# Substitutions in a minibinder against a Fic family protein

The starting design was a 67-residue minibinder with three helices, modelled against a Fic family protein from Gammaproteobacteria. Its first two helices supplied most of the interface.

Target sequence: MFPPPNELQSYLLNLKKTFLPCTYIRRENTLEAITIVHVELILIHPFREGNGRLSRLLADVMAVQAGFQPLDYESWTQHLEQYIAAIHAELNLNYEPMKYWVNEALKAN

Starting binder: RRRRPFRNADGRPSAEFLRFLRRQFRDTFRVLARTSPPETFRVFVELLASDPGGDLGRLALRVAREQ

Computed backbone of the complex, before any changes:
Amino acid sequence: MFPPPNELQSYLLNLKKTFLPCTYIRRENTLEAITIVHVELILIHPFREGNGRLSRLLADVMAVQAGFQPLDYESWTQHLEQYIAAIHAELNLNYEPMKYWVNEALKAN
Amino acid sequence: RRRRPFRNADGRPSAEFLRFLRRQFRDTFRVLARTSPPETFRVFVELLASDPGGDLGRLALRVAREQ
Repeated sequence: MFPPPNELQSYLLNLKKTFLPCTYIRRENTLEAITIVHVELILIHPFREGNGRLSRLLADVMAVQAGFQPLDYESWTQHLEQYIAAIHAELNLNYEPMKYWVNEALKAN
Repeated sequence: RRRRPFRNADGRPSAEFLRFLRRQFRDTFRVLARTSPPETFRVFVELLASDPGGDLGRLALRVAREQ
């Protein structure tokens, strides 16, 4: 089920206002911002297809804005079920599982 | 595991990384432009180009105009 278009726009613009551009000084703040934006964009599910690719592309842009290398998604591929479970954990307002996977993807830094 | 040169010595994104991002933006925007309302597509471009004066923002805006 997709949100109505005007609610979707408002929600996305609020994410932009709150978290972008991602120019945080501390790695911990960058990690938190990427985690929230990534999982929220997946859960909004703004498109019928491509939501995962889009959410990863935005995460890469955010990482580079903050001065880090783009994310390395190999660990997510190797542990796909746990990564998917981390998306669902946000439904209970728990970002810690996704923060773990974003941290794994940031480890090249 | 091989080190990838994502930034030059001055800290700016490398040309190799910008070419990679250009492909990613183009492929993504092509799908979004065909499958989304114009306002929704515009908002996603704004997210990706949230620093429009920077290297990544200028790239995202240029690719979006090509759609």

Binder residues F25, T28, L47 and L48 covered a hydrophobic target surface formed by L57, L58 and V61, while binder L32, S36, T40 and F44 gathered around F47 in a target loop. Elsewhere, binder F6 and F17 lay against target P70, and binder E46 formed a salt bridge with target K16.

All structures and outcomes here were computed predictions, not measurements.

## 1. D to R at position 27

D to R at position 27 was a probable improvement in binding. In the binder's first helix, aspartate had only grazed target R53, whereas arginine lay against it. The longer side chain's packing apparently outweighed the cost of bringing like charges together. This candidate became the incumbent, the best design so far and the base for further substitutions.

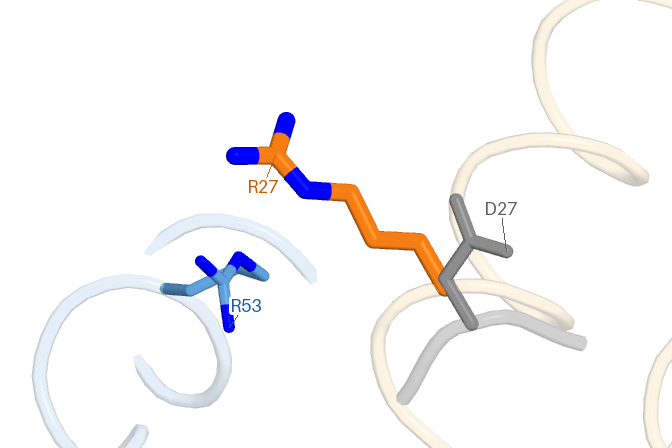
D to R at position 27, with the old side chain in gray, the new one in orange and target R53 in blue. Throughout, dashed lines are the polar contacts of just the one model drawn; the discussion ignores those that don't recur across predictions.

## 2. R to N at position 4

With R to N at position 4, predicted binding was greatly diminished. This binder loop residue had made no consistent contact with the target, yet the candidate could not be placed reliably. The contacts offered no explanation, and R4 stayed.

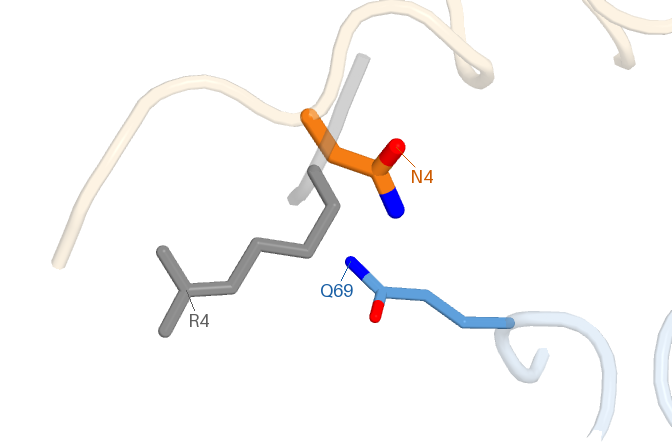
R to N at position 4, overlaid on the earlier design's pose, with target Q69.

## 3. R to Q at position 1

R to Q at position 1 brought a large loss of predicted affinity. Neither side chain steadily touched the target from the binder's N terminus. Binder L48 lost its contact with target L57, but nothing local accounted for that, and the incumbent stood.

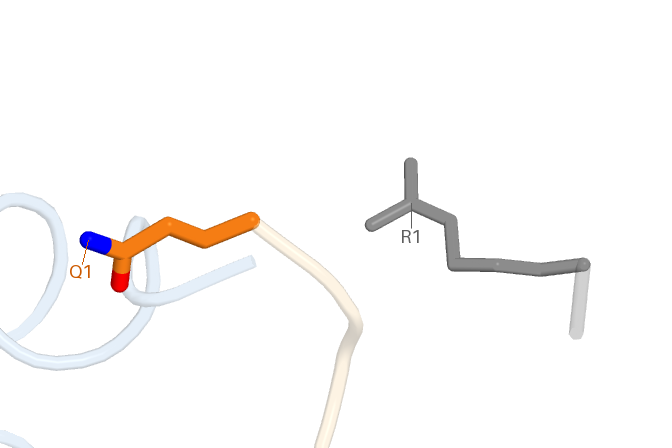
R to Q at position 1, with the old binder overlaid on the new pose and no target residue near enough to draw.

## 4. T to L at position 28

T to L at position 28 left the incumbent as the better predicted binder by far. Threonine in the first helix had rested against target L54 and L57, while leucine gave no dependable binding arrangement. Although leucine suits hydrophobic neighbours chemically, it may have been too large for this space.

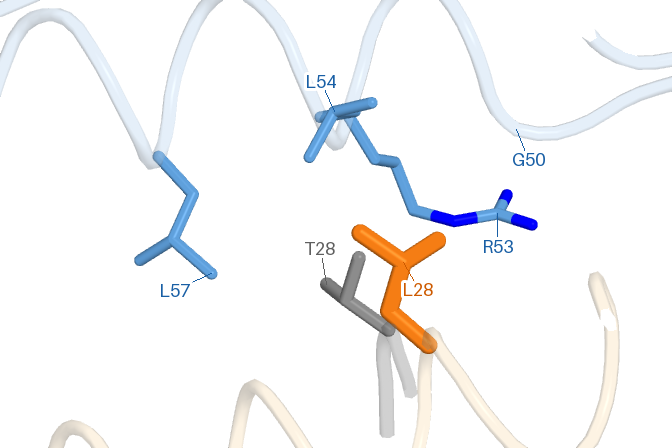
T to L at position 28, with target G50, R53, L54 and L57.

## 5. S to M at position 50

S to M at position 50 was predicted to make a much poorer binder than the incumbent. Serine, in the loop after the second helix, had touched target L20 and P21 and hydrogen-bonded to target Q65. Methionine added bulk and removed the hydroxyl, either of which could explain why the binder's placement became uncertain.

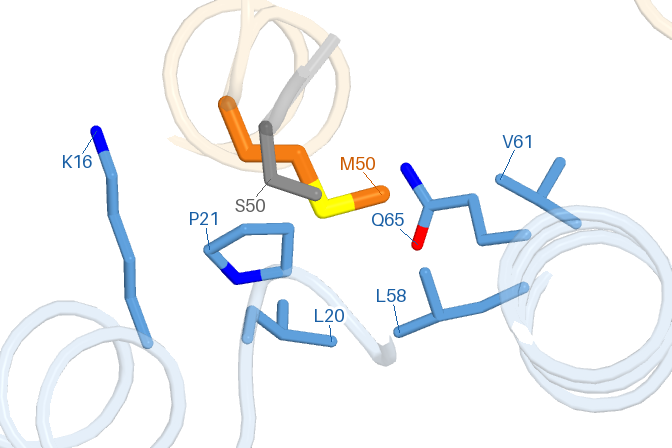
S to M at position 50, with target K16, L20, P21, L58, V61 and Q65.

## 6. S to T at position 50

S to T at position 50 was a probable impairment of binding, and a large one. No reliable complex emerged, even though threonine kept a hydroxyl that could in principle bond to target Q65. This suggested that the site beside target L20 and P21, or the binder loop itself, could not accommodate an extra methyl group.

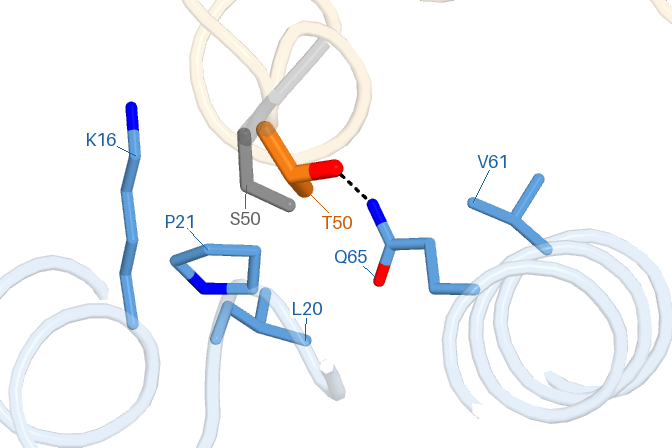
S to T at position 50, with target K16, L20, P21, V61 and Q65.

## 7. S to R at position 50

With S to R at position 50, modelled binding fell sharply. Arginine can donate hydrogen bonds, but reaches much farther than serine, and this candidate also lacked a convincing fit. All three replacements were consistent with a tight size limit, so S50 remained.

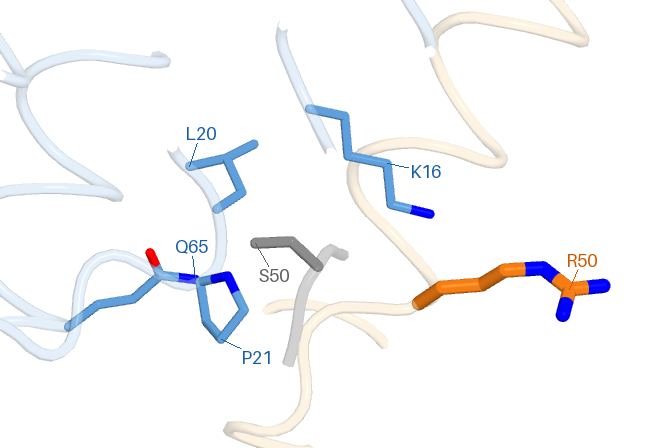
S to R at position 50, with target K16, L20, P21 and Q65.

## 8. S to I at position 36

S to I at position 36 produced a large loss of computed affinity. Both residues touched target F47 from the loop between the first two helices. However, binder V31 and T40 lost contact with target E49 and F47, respectively, and binder R7 lost its hydrogen bond to the backbone of target F68. A bulky, branched residue may have strained the turn, and the serine was kept.

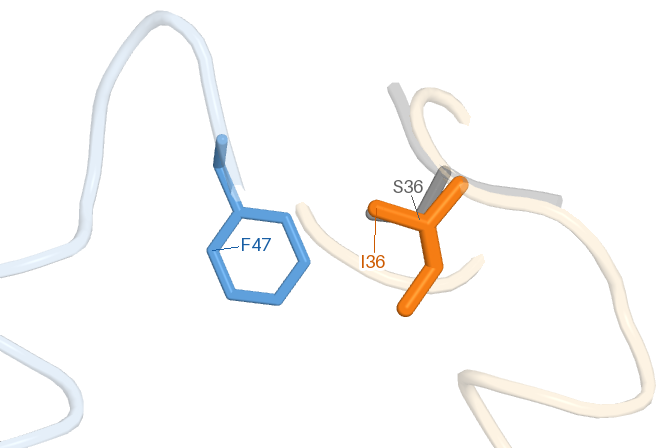
S to I at position 36, with target F47.

## 9. R to A at position 27

After R to A at position 27, the incumbent remained much the better predicted binder. Alanine removed the long side chain that had lain against target R53, and the binder had no well-defined placement. Together with the aspartate result, this suggested that arginine helped through its reach, beyond simply removing a negative charge.

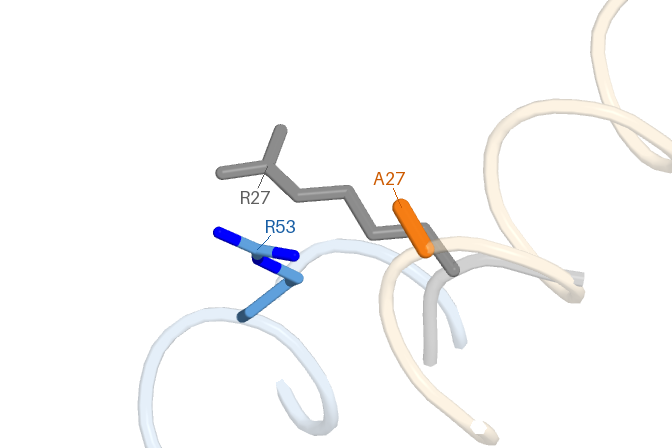
R to A at position 27, with target R53.

## 10. E to Q at position 39

E to Q at position 39 was predicted to leave a poorer binder. Glutamate in the second helix had rested on target Q9, but the similarly sized, neutral glutamine made no lasting contact. The hydrogen bond from binder R7 to target F68 and the contact of binder L48 with target L57 also disappeared. Glutamate stayed, though no salt bridge to the target explained the preference.

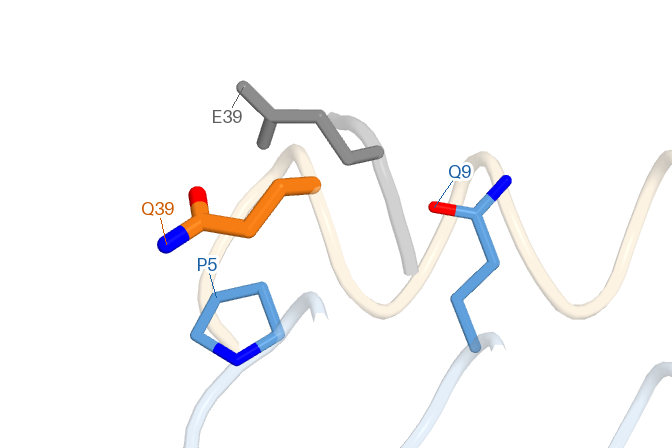
E to Q at position 39, with target P5 and Q9.

## 11. V to L at position 31

V to L at position 31 was a severe impairment of predicted binding and was dropped. Valine in the first helix had sat against target E49, whereas the leucine candidate could not be positioned with confidence. The longer side chain perhaps crowded that target loop.

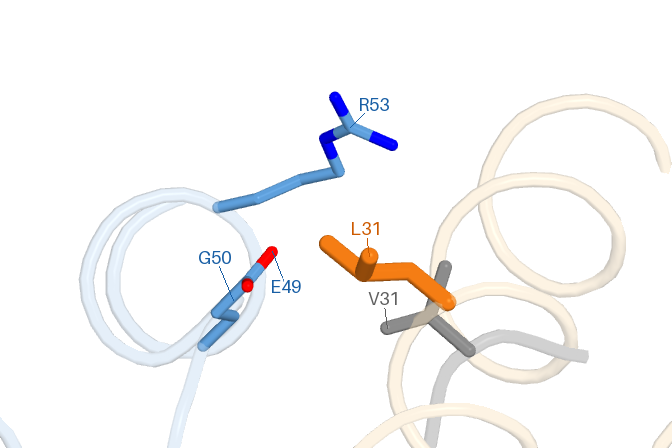
V to L at position 31, with target E49, G50 and R53.

## 12. L to V at position 47

With L to V at position 47, expected binding was diminished. Leucine in the second helix had reached target L12, K16, L20 and L58. Valine kept L12 and K16, adding L13 and a backbone hydrogen bond to K16, but lost L20 and L58.

The binder also shifted. Its R4 and P5 met target G67 and Q69, while its R7, F17 and F25 parted from target F68, P70 and V61, respectively. The new contacts seemingly could not replace the lost hydrophobic packing, and leucine was retained.

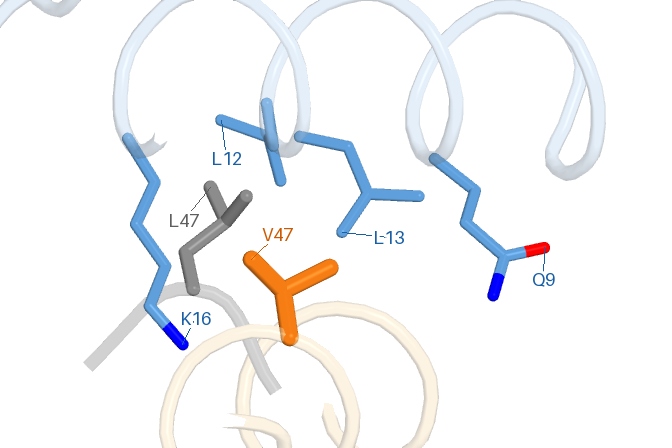
L to V at position 47, with the old binder overlaid on the new pose and target Q9, L12, L13 and K16.

## 13. V to I at position 43

V to I at position 43 led to a loss of predicted affinity. Valine in the second helix had touched target Q9, L12 and L13, but isoleucine missed L13 despite being larger. Binder E46 lost its salt bridge to target K16, and binder R7 its hydrogen bond to target F68. The added bulk may have disturbed how the helix sat, and valine stayed.

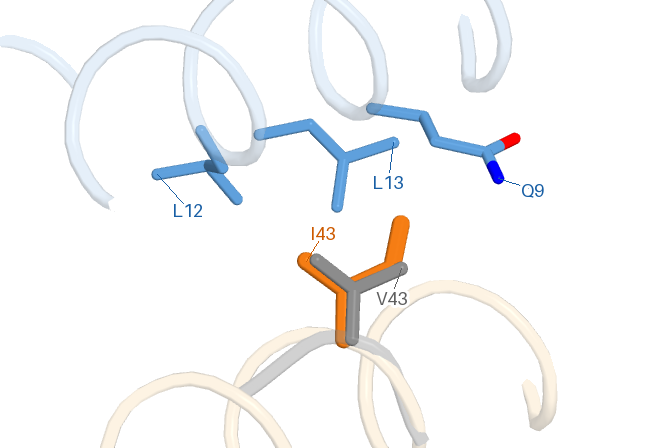
V to I at position 43, with target Q9, L12 and L13.

## 14. Q to G at position 24

Q to G at position 24 left the incumbent far ahead in modelled binding. Glutamine had only brushed target L57, yet glycine gave no trustworthy complex. Because glycine tends to destabilize helices, a less stable first helix was a likelier cause than the loss of that faint contact.

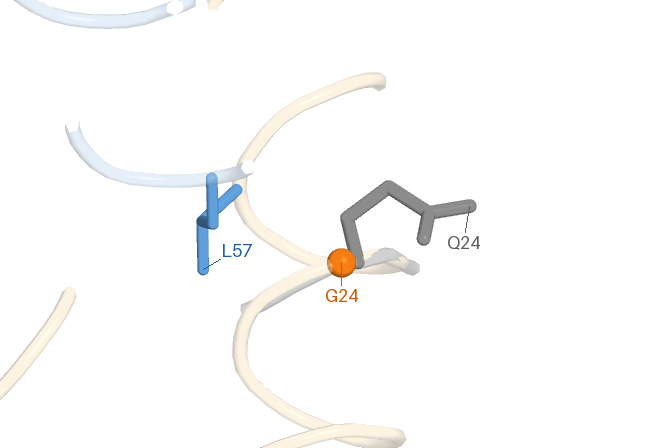
Q to G at position 24, with target L57.

## 15. T to M at position 40

T to M at position 40 was predicted to make a far better binder than the incumbent. Threonine in the second helix had touched only target F47. Methionine kept that contact and extended to target L8 and Q9, so its flexible, nonpolar side chain plausibly filled a gap between the target's loop and helix. The substitution was carried forward.

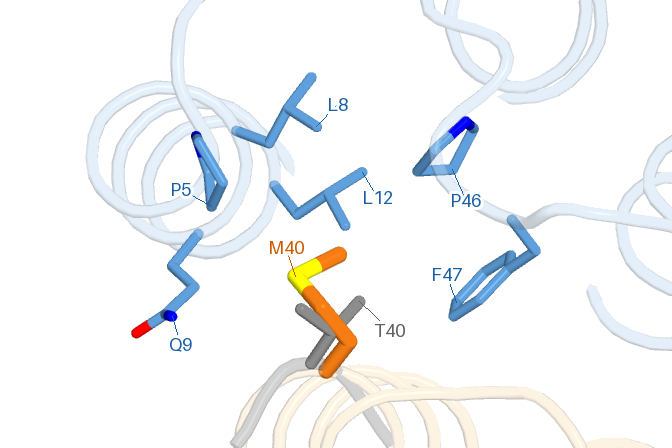
T to M at position 40, with target P5, L8, Q9, L12, P46 and F47.

## 16. F to A at position 44

F to A at position 44 was a probable improvement in binding. Phenylalanine in the second helix had contacted target F47 and L54, and alanine kept only F47. However, binder Q24, T28 and T35 gained packing against target L57, R53 and E49, respectively. Removing the ring may have let the first helix settle closer. This candidate became the incumbent.

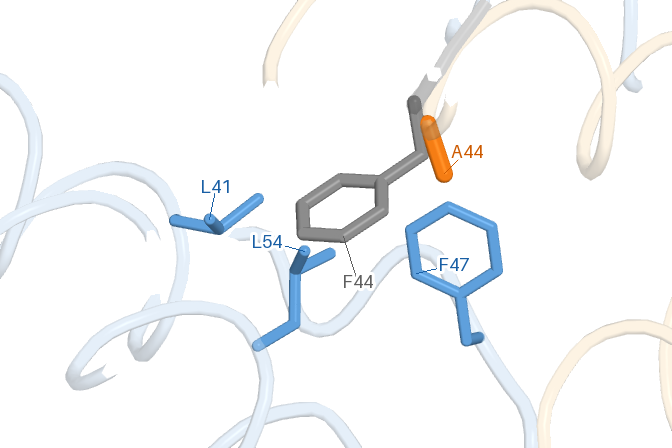
F to A at position 44, with target L41, F47 and L54.

## 17. R to I at position 4

With R to I at position 4, predicted binding was roughly preserved, and the incumbent stayed. Neither residue engaged the target consistently. Arginine therefore seemed dispensable in this background, which left the earlier asparagine result unexplained.

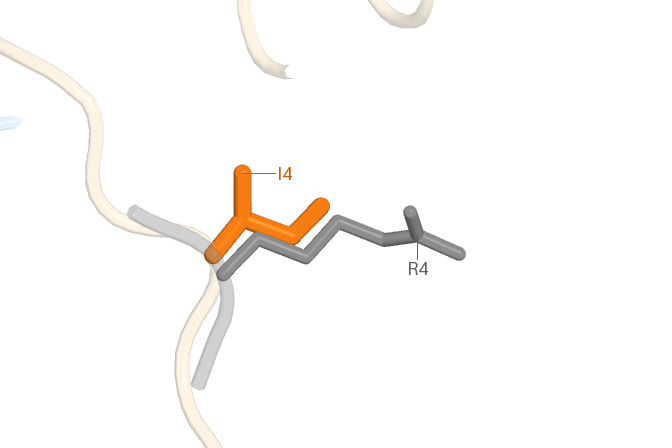
R to I at position 4, with no target residue near enough to draw.

## The best design and what the predictions favored

The best design combined D to R at position 27, T to M at position 40 and F to A at position 44. Its interface was confidently modelled, and it was predicted to bind far better than the start.

Final binder: RRRRPFRNADGRPSAEFLRFLRRQFRRTFRVLARTSPPEMFRVAVELLASDPGGDLGRLALRVAREQ

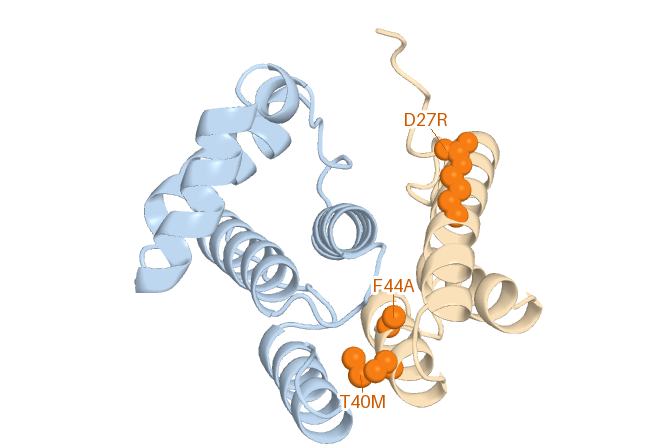
The final complex, with the target in pale blue, the binder in pale orange and side chains that differ from the start as orange spheres.

The predictions favored a largely hydrophobic interface. Binder F25, L32, L47, L48 and L56 covered the target helix running through L54 to V64, while binder F6 and F17 held target P70. Binder E46 and R34 added salt bridges to target K16 and E49.

Reach was favored at three binder positions: arginine at 27 against target R53, methionine at 40 between target L8 and F47, and leucine at 47 toward target L20 and L58. Elsewhere, compact side chains did best: threonine at 28, valine at 31 and 43, serine at 36 and 50, and alanine at 44, which was tested only with R27 and M40 present.

The changes to avoid were added bulk at those compact sites, especially position 50, shorter side chains where reach mattered, and glycine at 24. The predictions also disfavored glutamine at 1 or 39 and asparagine at 4, so even positions with little or no target contact were not always free to vary.